Q: The target is pullulanase-specific type II secretion system component B, from Klebsiella pneumoniae.

Target sequence: MDSDTLPPLRYSAHVYASLPEKRSIVLNGKAWTEGDSPLPNLVVEQIQQDVTIFSFNGTTFTLAALEDWPGGKIDEEPKEE

Starting antibody Fv, each chain numbered sequentially: VH: EVQLVESGGGLVQPKGSLKLSCAASGFTDDTPAMNWVRQAPGKGLEWVARIRKKALKYATYYADSVKDRFTISRDDSQSMLYLQMNNLKTEDTAMYYCVRETLEIVSYLVTPVLDYWGQGTLVTVSA VL: DIQMTQSTSSLSASLGDRVTISCRASQDIKNNLNWYQQKPDGTVKVLIYYANNLHSGVPSRFSGSGSGTDYSLTISNLEQEDIATYFCQQFSNNSFTFGGGTKLEIK

The predicted pose of the binder on its target:
């Protein structure tokens, strides 16, 4: 079990609002707000208008709104195929 | 424009206490994190403490040199950051800076940057 | 804890020179390394973030390089206003660590 590997995330909804408590995203069919942990060691840090900032195992990263995470390690350079 | 103004510095004896304040413009409960950084006379910069935003439950972090003696706190309704300093030592003598971080995104990675600094408040711990 | 070492504590150079300031981490920090400038009046500015990204408003004569444990800040065409102390800084485990600083003077 590789603890540095983030499983796939299906990112199907994104709601931005000026009030932080009104912001939400849907990952893997469930709604999450800032401060929530959708998976162990994965935290929703900030929902912005066009991206969401997460942390996972000490690494902070973004997903663009409604773009899925295919799985893999976050801190490795993406391989071009 | 972001402005940060520290106050509460002064002369204090060892084992004494002091509370620093920082008034911040544009400071809200959505401000990502706030920090204290200090600089002893003629020395380099030393990070002291960090406090996260409300959604992250105001989580706090401290340098080992101040752990259990210093407490960082924030009052979002008054746009204030605080540093309670207890059991002060001569090595705590420094200029104390209130510092607001921003998050910088590079491709998909993110790093906090210590982007906005106050002018500092001087704490002198001398017998 | 990660240690950050700037082995050169002070440096003198002439106007127009190219100057390189080094920073070494005690372990691989994966380019999560920022550079700061502190002017003689005490004001602090961010120069470079994530090893080689120029912060907004910073002159292009500043650049960053390196990877792994070894990083550098380069100042080309040194100007009088570049008299300052330069600090590297890493972030991990919700904590910041600064290098000891390199004071730059112009002869």
């Amino acid at each position: 079990m590789d603890s540095d590997t983030l499983p796939p995330l299906r990112y199907s909804a994104h709601v931005y609002a000026s009030l932080p408590e009104k912001r939400s995203i849907v990952l893997n069919g469930k709604a999450w707000t800032e401060g929530d942990s959708p998976l162990p060691n994965l935290v929703v840090e900030q929902i912005q208008q066009d991206v969401t900032i997460f942390s996972f195992n000490g690494t902070t990263f973004t997903l663009a709104a409604l773009e899925d995470w295919p799985g893999g390690k976050i801190d490795e350079e993406p391989k071009e195929e | 424009e972001v402005q940060l103004v520290e106050s509460g510095g002064g002369l204090v004896q060892p084992k004494g206490s002091l509370k620093l304040s920082c008034a911040a413009s544009g400071f809200t409960d959505d401000t990502p994190a706030m920090n204290w950084v200090r600089q002893a006379p003629g020395k380099g910069l030393e990070w002291v403490a960090r406090i996260r935003k409300k959604a992250l439950k105001y989580a706090t972090y401290y340098a080992d040199s101040v752990k259990d003696r210093f407490t960082i706190s924030r009052d979002d309704s008054q746009s204030m950051l605080y540093l309670q300093m207890n059991n002060l030592k001569t090595e705590d003598t420094a200029m104390y800076y209130c510092v607001r971080e921003t998050l910088e995104i590079v491709s998909y990675l993110v790093t906090p940057v210590l982007d906005y600094w106050g002018q500092g408040t001087l704490v002198t711990v001398s017998a | 804890d990660i240690q950050m070492t700037q082995s050169t504590s002070s440096l003198s150079a002439s106007l127009g020179d190219r100057v390189t300031i080094s920073c070494r981490a005690s372990q691989d920090i994966k380019n999560n390394l920022n550079w700061y400038q502190q002017k003689p009046d005490g004001t602090v500015k961010v120069l470079i973030y994530y090893a080689n990204n120029l912060h907004s408003g910073v002159p292009s004569r500043f650049s960053g390089s390196g990877s792994g444990t070894d990083y550098s800040l380069t100042i080309s065409n040194l100007e009088q206003e570049d008299i300052a102390t330069y600090f590297c800084q890493q972030f991990s485990n919700n904590s910041f660590t600064f290098g000891g600083g390199t004071k730059l003077e112009i002869k």

Every structure and binding outcome here is predicted by computation rather than measured.

What does heavy V110N do in the first trial?

A: It is predicted to bind far more weakly. Heavy V110, in CDR-H3, rests against the target's strand residues I53, T60 and F61 and forms a backbone-to-backbone hydrogen bond with T60. With asparagine, no reliable binding arrangement emerges. A polar amide probably suits this largely nonpolar patch poorly.

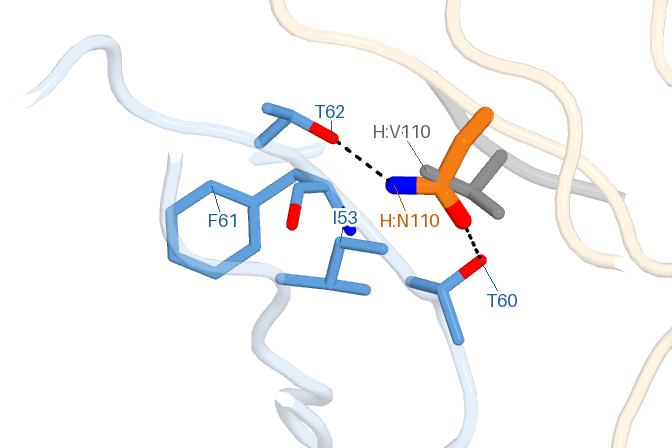
Heavy V110N near target I53, T60, F61 and T62, with the old side chain gray, the new one orange and target residues blue. Each close-up shows one of several predicted models, with close polar atoms joined by dashes; the text counts only contacts that most of the models share.

Q: What about heavy P32Y, in CDR-H1?

A: The mutation is computed to be unfavorable. Neither residue makes lasting contact with the target, but heavy D30 loses its packing on target P20 and its salt bridge with R23. Replacing the rigid proline may reshape the loop.

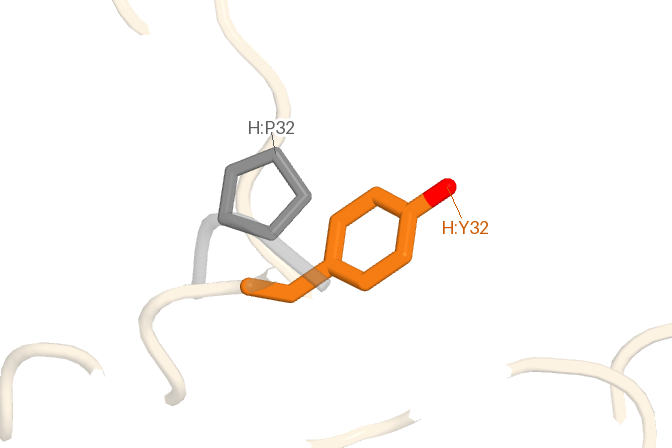
Heavy P32Y, with no target residue close enough to draw.

Q: And heavy K53T, in CDR-H2?

A: This is predicted to impair binding severely. The lysine forms a salt bridge with target E34 and a hydrogen bond to the backbone of E45. Threonine is short and uncharged, so it presumably cannot replace that pairing, and the complex has no dependable predicted arrangement.

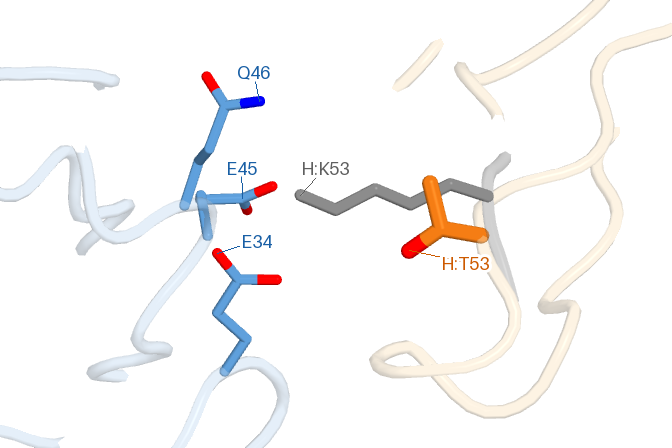
Heavy K53T near target E34, E45 and Q46.

Q: How does heavy L103Y fare, in CDR-H3?

A: It is predicted to bind more tightly and becomes the running best. Leucine only grazes target Q46 and I53, whereas tyrosine packs against I53 and T60 and hydrogen-bonds to E45. A larger ring with a polar tip seems to suit this mixed surface, even though heavy D30 loses contact with target P20.

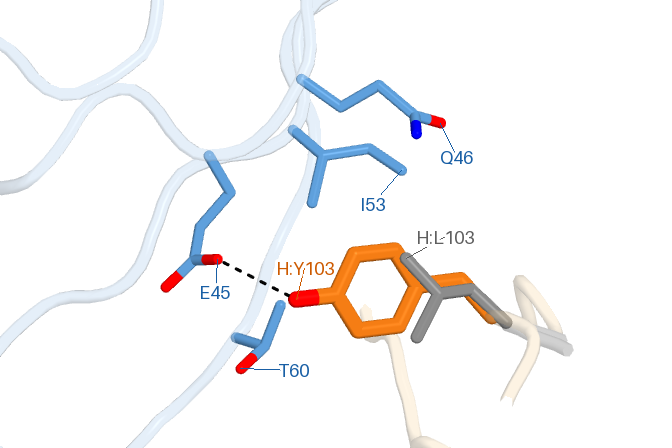
Heavy L103Y near target E45, Q46, I53 and T60.

Q: What happens with heavy L109E on that background?

A: The mutation is computed to be strongly unfavorable. The leucine only brushes target T60, F61 and I74, yet glutamate leaves no reliable pose. Such light contacts hardly explain the loss, though a negative charge may be costly beside nonpolar residues on an already acidic target.

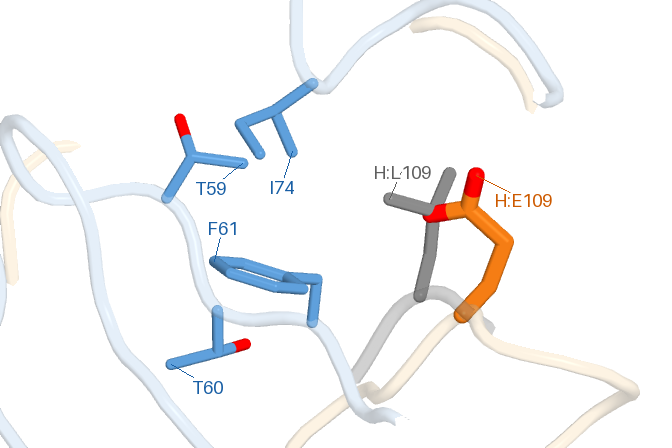
Heavy L109E near target T59, T60, F61 and I74.

Q: What comes of heavy Y108R?

A: It is predicted to improve binding, and joins L103Y in the running best. Tyrosine packs against target I74 and P78 and hydrogen-bonds to the backbones of I74 and E76. Arginine gives up the I74 and E76 contacts, keeps the backbone pairing with T62, and lies against W69 and P78. Its flat, positive end may suit the tryptophan ring and the acidic surroundings.

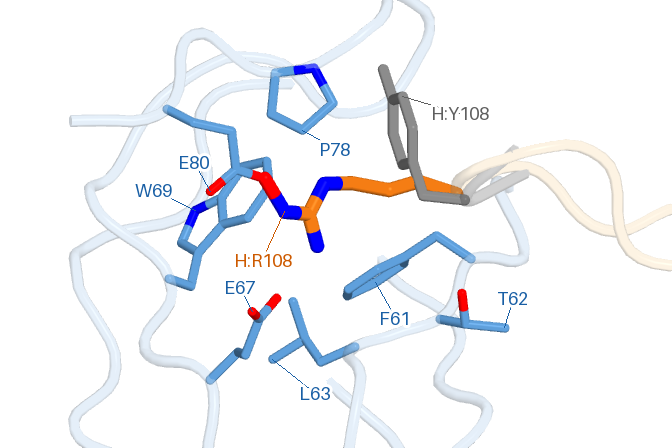
Heavy Y108R near target F61, T62, L63, E67, W69, P78 and E80.

Q: And next door, heavy S107N?

A: Predicted binding is about the same, so the running best stands. Serine hydrogen-bonds to target E77, while asparagine merely skims T62, and heavy R108 loses its packing on P78. Neither lost contact appears to matter much.

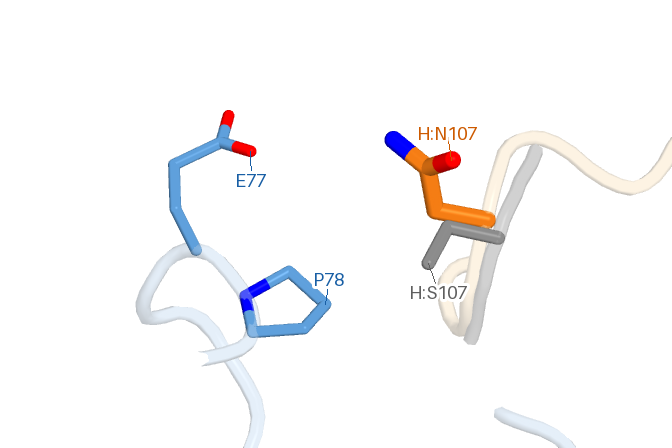
Heavy S107N near target E77 and P78.

Q: What does heavy I105S do?

A: It is computed to be neutral and is not kept. Isoleucine packs against target T62, which the smaller serine scarcely reaches, and heavy V110 loses contact with I53. The isoleucine's bulk apparently contributes little.

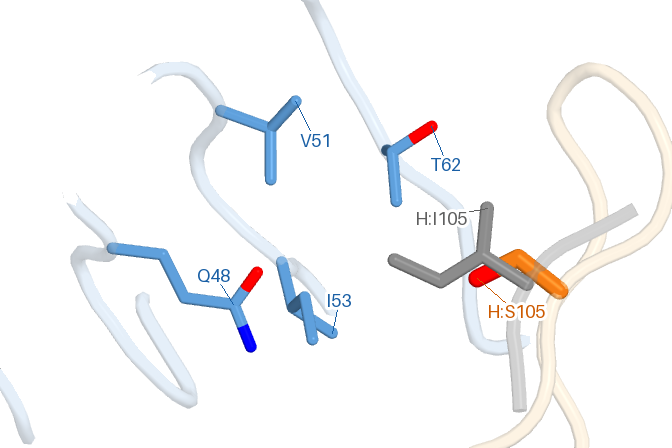
Heavy I105S near target Q48, V51, I53 and T62.

Q: Back in CDR-H1, what about heavy D29N?

A: No real change in binding is predicted. Both side chains rest against target P20, suggesting that the contact needs no negative charge. Heavy R108 loses its contact with P78, and the running best keeps aspartate.

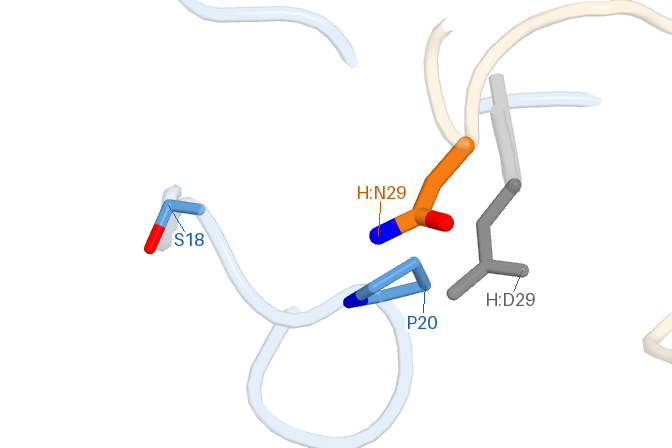
Heavy D29N near target S18 and P20.

Q: How does heavy S107K compare with the running best?

A: It is predicted to bind about as tightly and is set aside. Lysine loses the hydrogen bond to target E77 and only grazes T62, while heavy R108 again comes off P78. The added charge finds no steady acidic partner, which may be why it gains nothing.

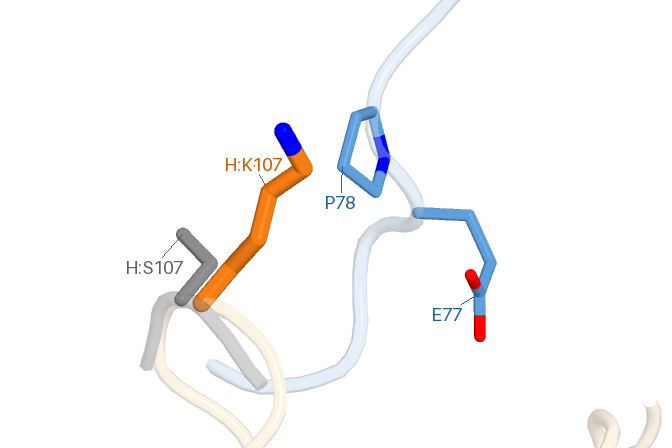
Heavy S107K near target E77 and P78.

Q: And heavy D29Q?

A: This too is computed to be neutral and is not carried forward. The longer glutamine still sits against target P20, and the contact between heavy R108 and P78 drops away. Position 29 seems tolerant of modest changes in length and charge.

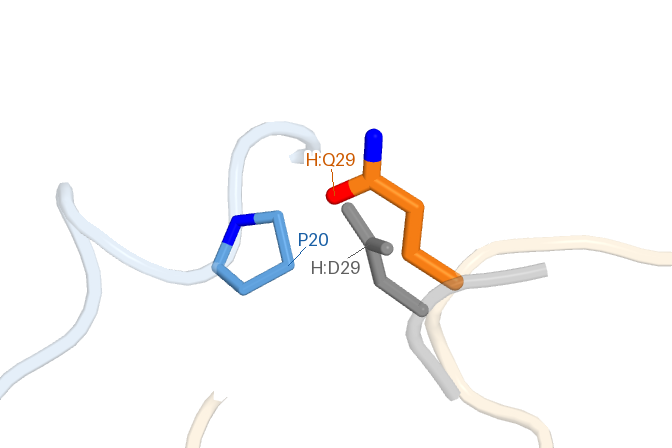
Heavy D29Q near target P20.

Q: What is the outcome of heavy K53Y?

A: The design is predicted to bind much more weakly. Tyrosine keeps the hydrogen bond to the backbone of target E45 but cannot form the salt bridge with E34. Heavy D30 also loses its salt bridge with R23, and heavy Y103 its packing on T60. Together with threonine, this points to the positive charge as what position 53 needs.

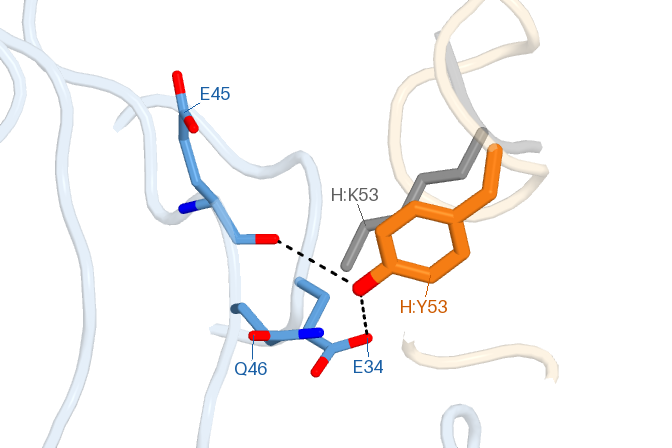
Heavy K53Y near target E34, E45 and Q46.

Q: What about heavy S107Q?

A: Predicted binding is essentially unchanged, so serine stays. Like asparagine and lysine, glutamine trades the hydrogen bond with target E77 for a glancing contact with T62. That bond appears dispensable.

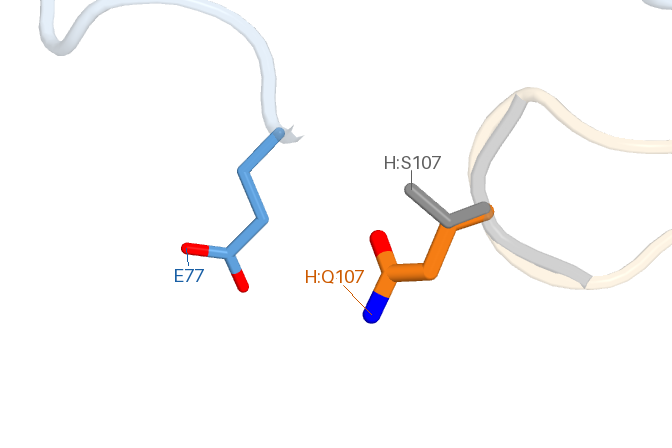
Heavy S107Q near target E77.

Q: How does heavy V110D turn out?

A: It is predicted to impair binding greatly. Aspartate still packs against target T60 and F61 and makes hydrogen bonds with T60, F61 and T62, but valine's backbone pairing with T60 and its packing on I53 disappear. Heavy L56 gains contact with E45, while heavy Y103 leaves T60. As with asparagine, burying a polar group here probably costs more than new hydrogen bonds can repay.

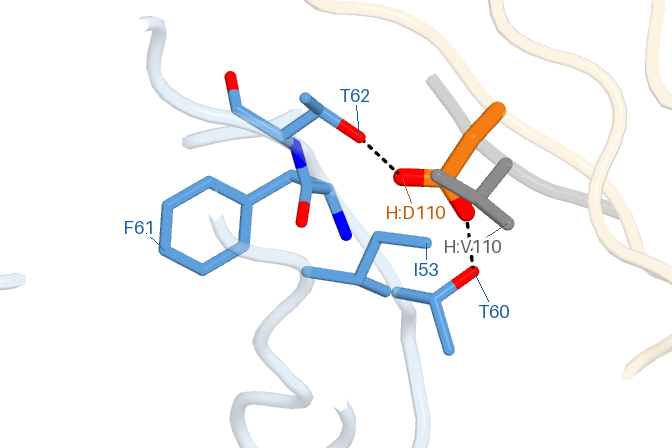
Heavy V110D near target I53, T60, F61 and T62.

Q: And heavy P112K, in CDR-H3?

A: The mutation is computed to be favorable and enters the running best. Proline has no lasting target contact, whereas lysine forms a salt bridge with E45, the likely source of the gain. Heavy Y103 adds packing on Q46, and heavy D30 trades a backbone hydrogen bond to Q46 for a side-chain one. Heavy D29 and R108 lose contact with target P20 and P78, respectively.

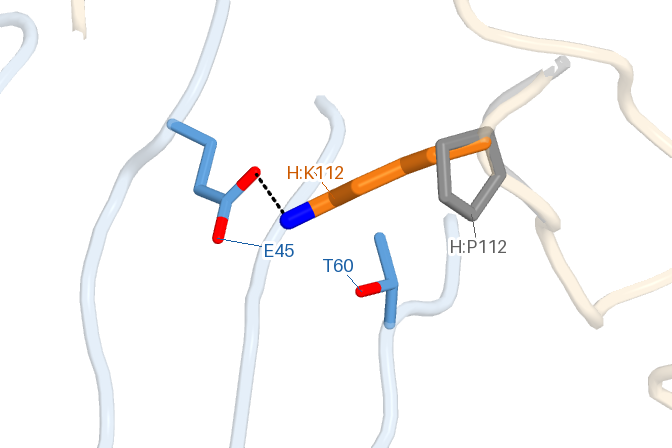
Heavy P112K near target E45 and T60.

Q: Which design is best overall?

A: The one carrying heavy L103Y/Y108R/P112K, with the light chain unchanged. It is predicted to bind far more tightly than the start, and its interface is modelled with confidence.

Final sequence: VH: EVQLVESGGGLVQPKGSLKLSCAASGFTDDTPAMNWVRQAPGKGLEWVARIRKKALKYATYYADSVKDRFTISRDDSQSMLYLQMNNLKTEDTAMYYCVRETYEIVSRLVTKVLDYWGQGTLVTVSA VL: DIQMTQSTSSLSASLGDRVTISCRASQDIKNNLNWYQQKPDGTVKVLIYYANNLHSGVPSRFSGSGSGTDYSLTISNLEQEDIATYFCQQFSNNSFTFGGGTKLEIK

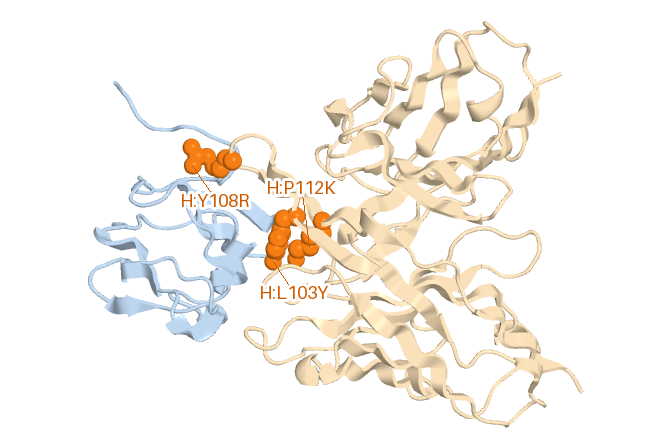
The final complex, with the target pale blue, the binder pale orange and side chains that differ from the start as orange spheres.

Q: What does this target want from a binder?

A: The predictions favor positive side chains that reach specific acidic partners: heavy K53 with target E34, heavy R52 and K112 with E45, and heavy R108, which in the final design pairs with E67 and packs against W69. Heavy D30 supplies the opposite charge for target R23.

They also favor CDR-H3 lying along the target's strand, with heavy 108 and 110 pairing through their backbones with T62 and T60. Position 110 suits a compact nonpolar residue such as valine, and 103 a tyrosine that covers I53 and T60 while bonding to E45.

Heavy 29, 105 and 107 tolerate the polar replacements tried, without predicted gain. The changes to avoid are a polar residue at heavy 110, an acid at 109, loss of the charge at 53, and tyrosine in place of the proline at 32.